Substitutions in a nanobody designed against a DUF2442 protein

The target is a DUF2442 domain-containing protein from Magnetospirillum sp. LM-5.

Target sequence: MCPQAVSEGDRAVAVSPAVRPATSWRIAAVRPLADYRIWVRFNDGREGVVDMADLVNSPEAGLFSSLTDTALFDRAFLLHGAVTWPNGLDLAPDALYDLLKGRTECRLSP

Starting nanobody, numbered sequentially along the chain: EVQLVESGGGVVQPGGSLRLSCVASRISLEHYIIAWYRQTPGNQRDWLATIMEDGAEIYADSVKGRFTVSRDNAKNTVYLQMNSLRPEDTALYYCRDLDHSYWGQGTLVTVSS

A model of the two together, with the target as the first chain:
């Protein structure tokens, strides 16, 4: 369940026509944070914190349970605009983009 | 398109060692993230180890201390050194760069007394 952010919805401002990202929902930056969270910024400037603690610690986590190892979790990187971990796990960036519409924080659940 | 070929598998006794090789013929592996996996019949592939483009080595808990991943850029090869092998290490072993999602044929490791 994604906790509701109090912030307004997305700002419908003009994107500069000089530089256009190929797809706005692809991720341009990622930073692992404490407590199984990641900060992400998308190509269009949307950004937020994704809390993965419930996902990785769930009995239903499947392959994501490997990310409870913080040495692995802290190695998040970008591959083709998606947050990826060294064991080949990734998160769908378009799904994260939608979850952070109008929010600065979101919590993933199994 | 990147093509990676695994080799070095064989039959060993428990406690033995093997070194697997992952070779690319058309590209330099220097800038790729290479991961090793293994699979037994009827099961999902298990991740074992990854060598990052910066040389960092990341291991699954099940193989830490026994397996070592390394890269030799002069030979365009990534290695998996497997020590203290156990019968449960018997599997088909694969390497893969994380940019590509297809699997090769792998190299078979059999650990039997």
């Amino acid at each position: 369940m994604c906790p509701q952010a109090v912030s307004e919805g997305d700002r419908a401002v003009a994107v500069s026509p000089a530089v256009r990202p190929a797809t706005s929902w692809r991720i341009a930056a990622v930073r692992p944070l404490a407590d199984y969270r990641i900060w992400v910024r998308f190509n269009d400037g949307r950004e937020g914190v994704v809390d993965m603690a419930d996902l990785v610690n769930s009995p239903e986590a499947g392959l994501f349970s490997s990310l409870t190892d913080t040495a692995l979790f802290d190695r998040a990187f970008l591959l083709h605009g998606a947050v990826t971990w060294p064991n080949g796990l990734d998160l769908a960036p378009d799904a994260l983009y939608d979850l952070l519409k109008g929010r600065t924080e979101c919590r993933l659940s199994p | 398109e990147v093509q990676l070929v695994e080799s070095g598998g064989g039959v060993v006794q428990p406690g033995g060692s093997l070194r697997l090789s992952c070779v690319a013929s058309r590209i330099s592996l220097e800038h790729y993230i290479i991961a090793w996996y293994r699979q037994t019949p009827g099961n999902q592939r298990d991740w074992l180890a990854t060598i990052m483009e910066d040389g960092a080595e990341i291991y699954a808990d099940s193989v830490k201390g026994r397996f070592t991943v390394s890269r030799d850029n002069a030979k365009n090869t990534v290695y998996l050194q497997m020590n203290s092998l156990r019968p449960e290490d018997t599997a088909l072993y694969y390497c893969r760069d994380l940019d590509h999602s297809y699997w090769g044929q792998g190299t078979l490791v059999t650990v039997s007394s």

All structures and binding effects here are computed, and only experiments could confirm them.

Candidate 1. The starting nanobody, our first reference, receives Met52Leu and Ile58Phe in CDR2 and Asp99Tyr in CDR3. On the target, the methionine touches Phe77 and Pro86, the isoleucine Arg75 and Pro86, and the aspartate Leu79 and His80. Predicted binding is weaker. Leu52 meets target Arg75 and Pro86, Phe58 lies against the target helix at Ala71, Leu72 and Arg75, and Tyr99 touches target Leu79. Losing the aspartate's hydrogen bond to target His80 may contribute, but the three effects cannot be separated.

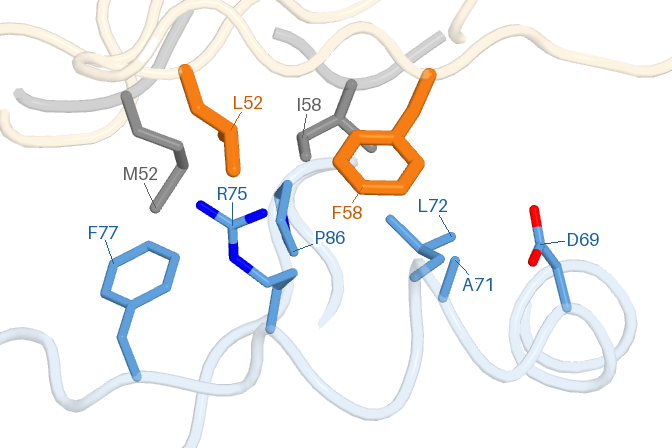
Ile58Phe and Met52Leu near target Ala71, Leu72, Arg75, Phe77 and Pro86, with old side chains gray, new ones orange and target residues blue. Only one of the repeated predictions is pictured each time, with dashes for its possible hydrogen bonds; the text follows the consensus of the predictions, so the two can differ.

Candidate 2. Thr50Met and Ile58Arg in CDR2 come with Arg96Lys in CDR3. Thr50 hydrogen-bonds to the backbone of target Pro86, Ile58 rests against target Arg75 and Pro86, and Arg96 grazes target Gly88. The set is predicted to be strongly deleterious, and no reliable binding arrangement emerges. Methionine lacks the threonine's hydroxyl, and Arg58 may be repelled by target Arg75.

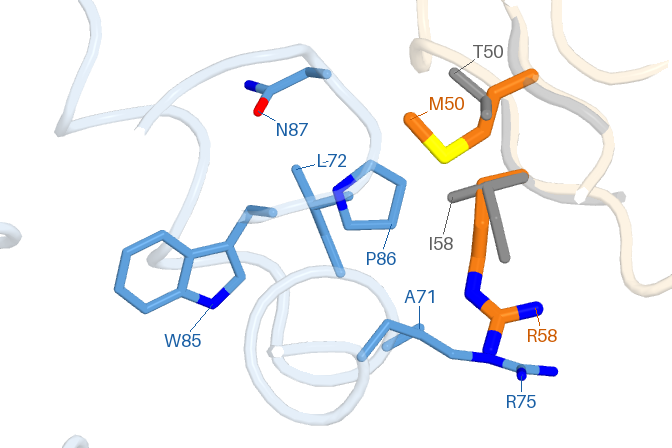
Ile58Arg and Thr50Met overlaid on the reference pose, near target Arg75 and Pro86.

Candidate 3. Thr50Glu, Asp54Leu, Leu98Val and Asp99Glu span CDR2 and CDR3. The old residues respectively bond to target Pro86, brush Arg75, cover Pro86 and Gly88, and contact Leu79 and His80. Predicted binding is much weaker, and the nanobody cannot be placed with confidence. One plausible cause is glutamate at position 50, which brings a charge close to the target backbone and cannot donate a hydrogen bond.

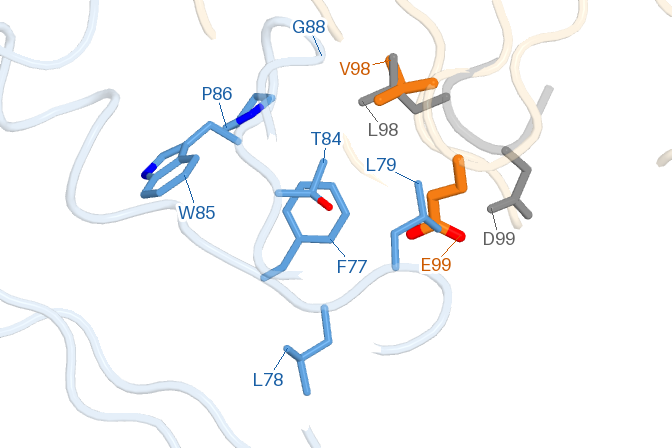
Leu98Val and Asp99Glu overlaid on the reference pose, near target Leu79, Pro86 and Gly88.

Candidate 4. Ile33Leu alters a CDR1 residue that leans on target Phe77. The substitution is predicted to be deleterious. Leucine, which branches one carbon farther from the backbone, touches the same ring, so the contacts do not explain the loss.

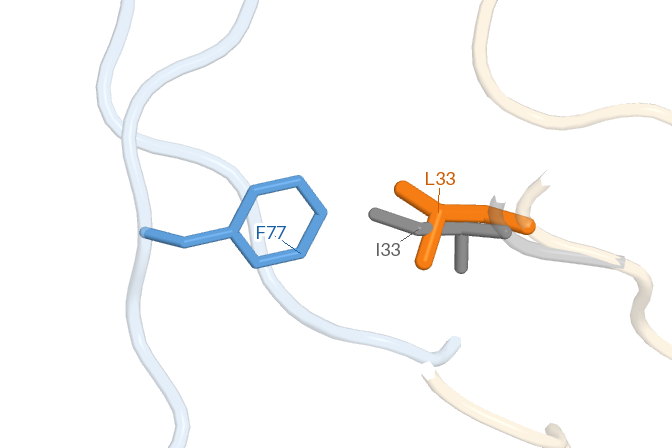
Ile33Leu beside target Phe77.

Candidate 5. Ser101Asp adds a charge at a CDR3 position with no steady target contact. The predicted effect is neutral. Asp101 finds no lasting partner either. Leu98 loses its contact with target Gly88 and Asp99 its hydrogen bond to target His80, which suggests that neither is essential here.

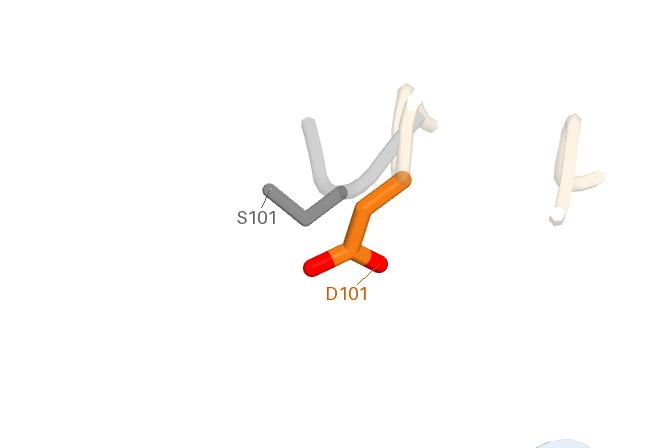
Ser101Asp, with no target residue close enough to draw.

Candidate 6. Thr50His, Asp54Gln, Arg96Trp and Asp99Gly are made together. Thr50 and Asp99 hydrogen-bond to target Pro86 and His80, while Asp54 and Arg96 only skim target Arg75 and Gly88. Predicted binding is far weaker, with no dependable model of the complex. The rings at 50 and 96 could crowd the target loop around Pro86, and glycine could loosen CDR3.

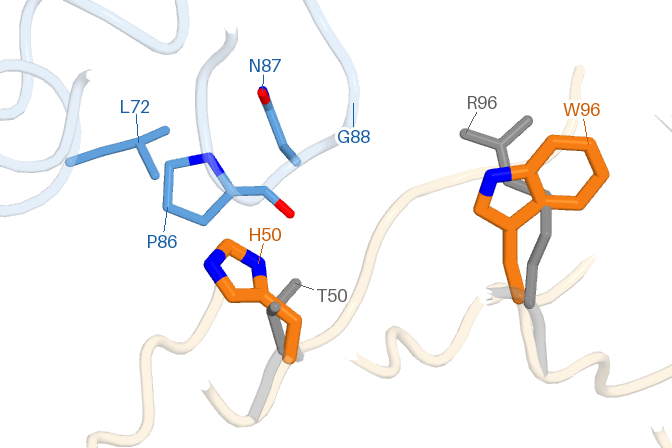
Thr50His and Arg96Trp overlaid on the reference pose, near target Pro86, Asn87 and Gly88.

Candidate 7. Ile33Tyr, Leu98Tyr and Asp99Arg replace residues touching, in turn, target Phe77, Pro86 and Gly88, and Leu79 and His80. The combination is predicted to be neutral, so the reference stays. Tyr33 remains on target Phe77, and the Arg99 backbone bonds to target His80. Tyr98 spreads across target Phe77, Leu79, Pro86 and Gly88, hydrogen-bonding to the backbone of the last two. The new bonds may only repay the cost of stripping water from polar groups.

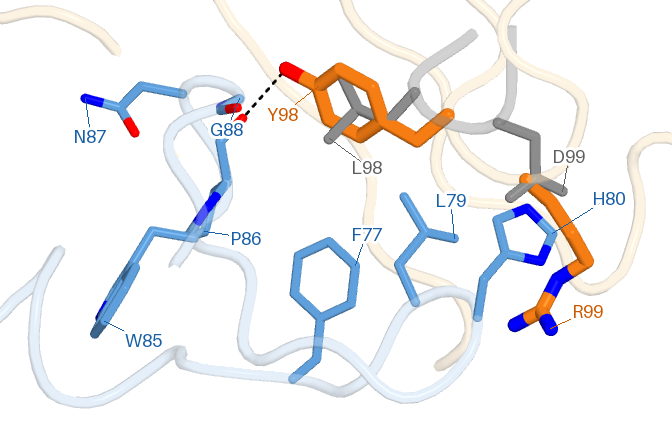
Leu98Tyr and Asp99Arg near target Phe77, Leu79, His80, Pro86 and Gly88.

Candidate 8. Thr50Tyr, Met52Val and Leu98Trp change three residues that all touch target Pro86. They are predicted to be strongly deleterious, and the binding geometry becomes uncertain. Two large aromatic side chains may be more than the space around that proline can hold.

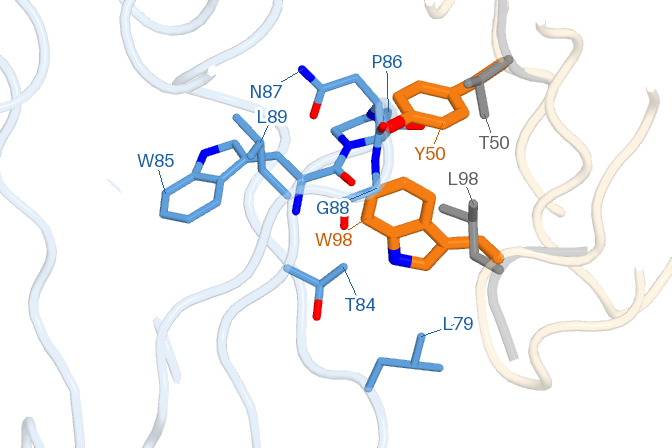
Leu98Trp and Thr50Tyr overlaid on the reference pose, near target Trp85, Pro86 and Gly88.

Candidate 9. Thr50Asp, Asp54Glu, Ile58Leu and Asp99Asn alter the CDR2 contacts with target Arg75 and Pro86 and a CDR3 contact with target Leu79 and His80. Predicted binding is much weaker, without a trustworthy pose. Aspartate is close to threonine in size, so charge or the missing hydroxyl may matter as well as bulk. Every candidate so far without a clear pose replaces Thr50, though never alone.

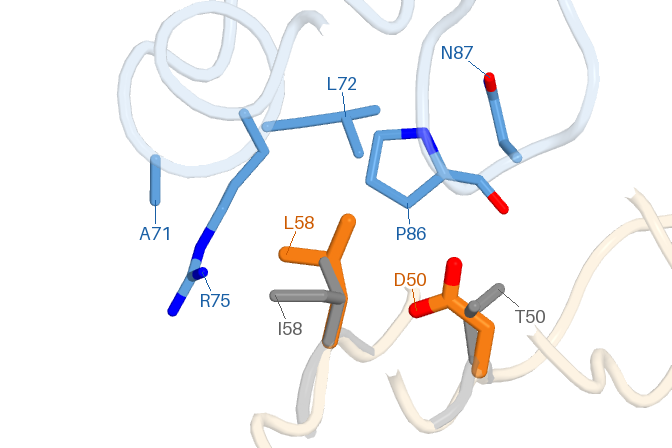
Ile58Leu and Thr50Asp overlaid on the reference pose, near target Arg75 and Pro86.

Candidate 10. Thr50Ser joins Met52Leu and Ile58Phe. All three old residues touch target Pro86, with the methionine also on target Phe77 and the isoleucine on target Arg75. Predicted binding is stronger, and this becomes the reference. Ser50 keeps the backbone hydrogen bond, Leu52 contacts target Arg75 and Pro86, and Phe58 covers target Ala71, Leu72 and Arg75. Binder Ile33 now reaches the proline too. Better packing plausibly outweighs two lost polar links, from framework Lys64 to target Asp69 and from Asp99 to target His80.

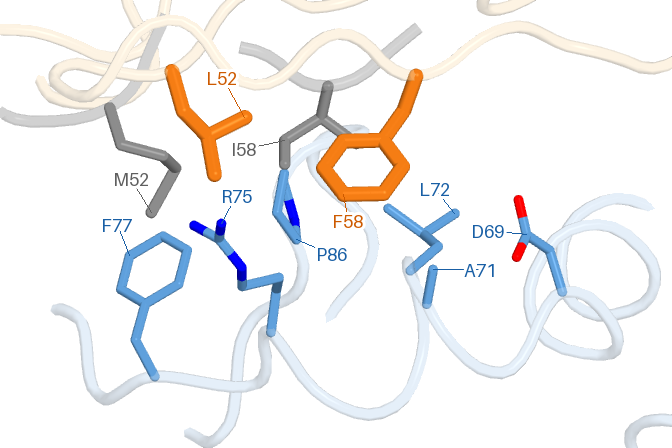
Ile58Phe and Met52Leu near target Ala71, Leu72, Arg75 and Pro86.

Candidate 11. Leu52Met, Phe58Leu and Leu98Val replace side chains lying against the target helix and the target loop at Pro86 and Gly88. The set is predicted to be strongly deleterious. Met52 keeps the same partners, but Leu58 misses target Leu72 and Val98 makes only glancing contacts. The smaller side chains at 58 and 98 probably leave gaps, and the return of the salt bridge from Lys64 to target Asp69 does not compensate.

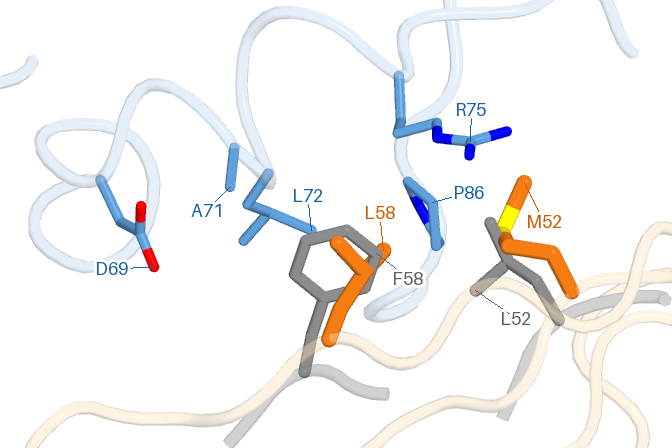
Phe58Leu and Leu52Met near target Ala71, Leu72, Arg75 and Pro86.

Candidate 12. Leu98Asp changes only the residue covering target Pro86 and Gly88. Predicted binding is far weaker, and no convincing complex forms in the model. This time the effect belongs to one position. A carboxylate is likely a poor match for a nonpolar proline ring and nearby backbone carbonyls.

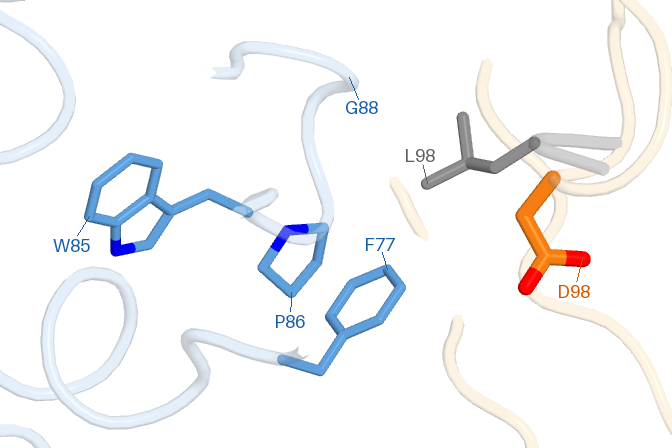
Leu98Asp overlaid on the reference pose, near target Phe77, Trp85, Pro86 and Gly88.

Candidate 13. Asp99Tyr replaces a residue that now only brushes target Leu79 and His80. It is predicted to be beneficial and is carried forward. Tyr99 lies against target Phe77 and Leu79, nonpolar neighbors that probably suit a ring better than a charge. Compare candidate 1, which fell below the starting design: it differs from this one only in having threonine at 50. In this background, then, the predictions favor serine, perhaps because losing a methyl group lets the surrounding residues settle.

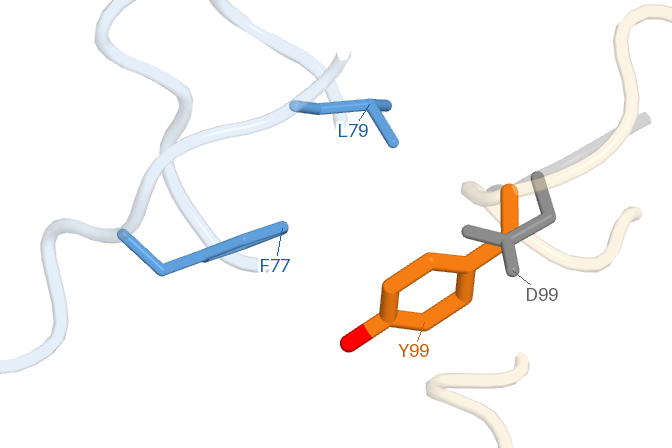
Asp99Tyr beside target Phe77 and Leu79.

Candidate 14. Tyr32Glu and Ile33Leu in CDR1 accompany Ala56Val in CDR2 and Ser101Asp in CDR3. Ile33 touches target Phe77 and Pro86, Ala56 grazes target Arg75, and the other two have no steady partner. Predicted binding is stronger, and all four enter the reference. Asp101 contacts target Leu79 and hydrogen-bonds to target His80, while contacts at 32, 33 and 56 are unchanged. Phe58 gains target Pro86 and Leu98 gains target Phe77, although framework Tyr37 loses its bond to the backbone of target Asn87. No single substitution can take the credit. Earlier, Ile33Leu alone was deleterious and Ser101Asp neutral, so their effects may depend on context.

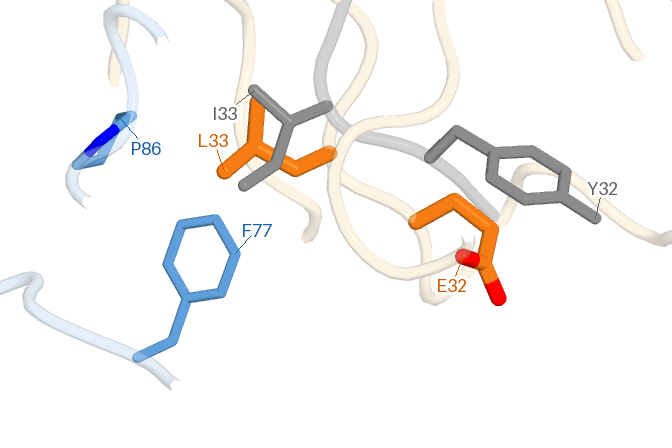
Ile33Leu and Tyr32Glu, shown with target Phe77 and Pro86.

Candidate 15. Leu52Arg, Asp54Thr and Val56Asp all lie near target Arg75. Leu52 rests against it and target Pro86, Asp54 now forms a salt bridge with it, and Val56 touches it lightly. The trio is predicted to be strongly deleterious, leaving the pose unresolved. Removing the salt bridge while placing another positive charge beside the target arginine is a likely cause.

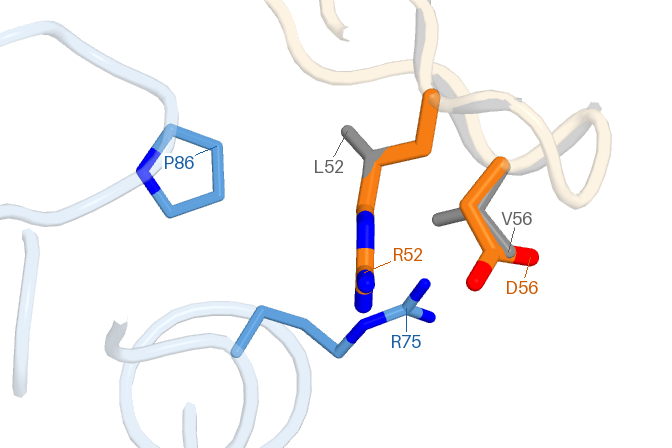
Leu52Arg and Val56Asp overlaid on the reference pose, near target Arg75 and Pro86.

Candidate 16. Leu33Ile and Ser50Thr restore two starting residues, alongside Val56Ser. Leu33 touches target Phe77 and Pro86, Ser50 bonds to that proline's backbone, and Val56 skims target Arg75. Predicted binding is much weaker. Thr50 keeps the bond and presses on the proline, and Ser56 gains a hydrogen bond to target Arg75, but binder positions 33, 52, 58 and 98 each lose a packing partner. This fits the idea that threonine's methyl group hinders close seating, though the other substitutions may contribute.

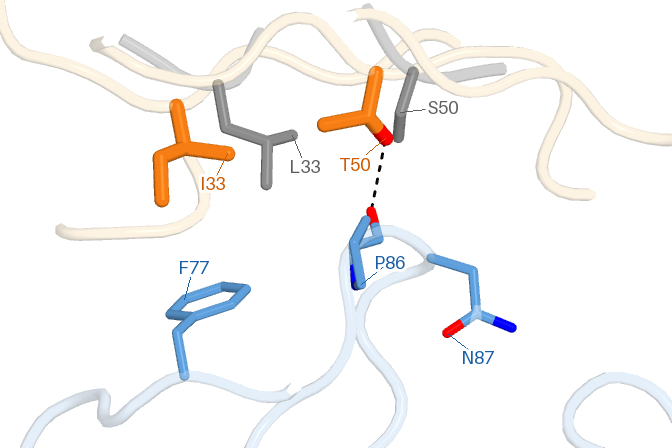
Ser50Thr and Leu33Ile near target Phe77, Pro86 and Asn87.

Candidate 17. Val56Tyr, Phe58Trp and Leu98Phe enlarge three side chains. Val56 sits at the edge of target Arg75, Phe58 spans the target helix and Pro86, and Leu98 covers target Phe77, Pro86 and Gly88. The predicted effect is strongly deleterious. Tyr56 leans on the arginine and Phe98 keeps the leucine's partners, but Trp58 retains only target Leu72, and Asp101 loses its packing against target Leu79 and His80. Tryptophan may be too large to lie where phenylalanine does.

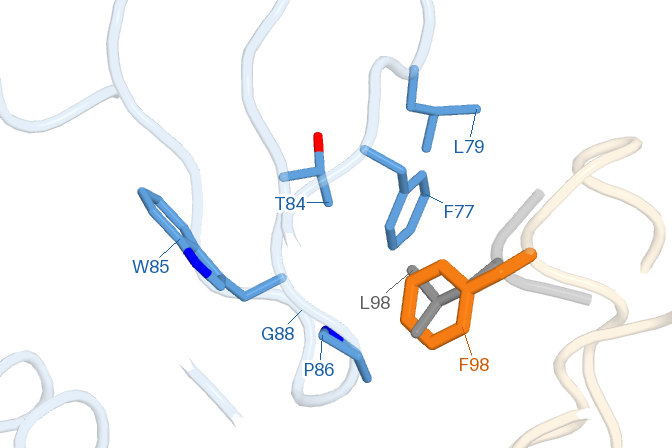
Leu98Phe near target Phe77, Leu79, Pro86 and Gly88.

Candidate 18. Leu52Val shortens a side chain touching target Arg75 and Pro86. Predicted binding is about the same, and the reference keeps its leucine. Val52 holds only the arginine, and Leu98 slips off target Phe77, suggesting that these lost contacts are dispensable.

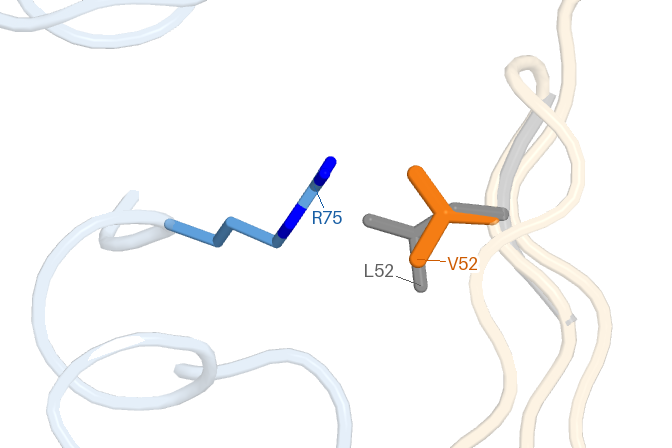
Leu52Val beside target Arg75, with the reference nanobody overlaid on the new pose.

The best design overall is candidate 14, whose predicted binding is far stronger than the starting nanobody's and whose interface is modelled with confidence. It carries Tyr32Glu, Ile33Leu, Thr50Ser, Met52Leu, Ala56Val, Ile58Phe, Asp99Tyr and Ser101Asp.

Final sequence: EVQLVESGGGVVQPGGSLRLSCVASRISLEHELIAWYRQTPGNQRDWLASILEDGVEFYADSVKGRFTVSRDNAKNTVYLQMNSLRPEDTALYYCRDLYHDYWGQGTLVTVSS

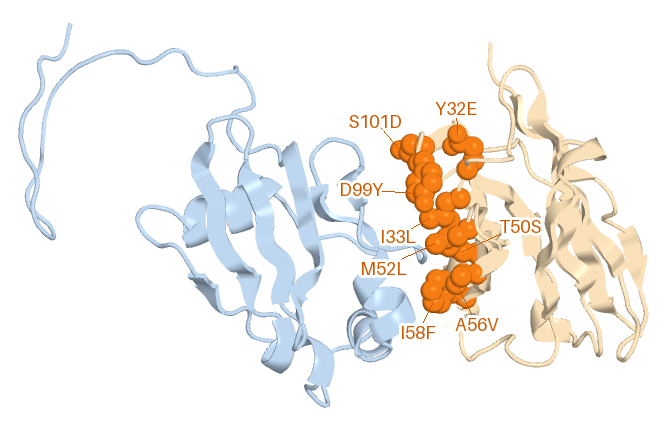
The whole final complex, with the target pale blue, the nanobody pale orange and side chains that differ from the start as orange spheres.

Against this target, the predictions favor a close, mostly nonpolar fit around target Pro86 and Phe77. At its center, binder position 50 does best with serine, whose small side chain hydrogen-bonds to the proline's backbone. Leucines at binder positions 33, 52 and 98 surround the proline, with valine tolerated at 52. Phenylalanine at 58 links this patch to the target helix at Ala71, Leu72 and Arg75, and tyrosine at 99 adds a ring against target Phe77. Binder Asp54 pairs with target Arg75 and binder Asp101 with target His80, although no candidate isolates a benefit from either.

The clearest thing to avoid is aspartate at binder position 98. With less certainty, because the substitutions come in groups, the predictions also disfavor bulky or charged residues at 50, valine at 98, tryptophan at 58, and arginine at 52 or 58, where it would face target Arg75. Extra hydrogen bonds do not by themselves strengthen predicted binding, and preserving the packing around the target proline appears to matter more.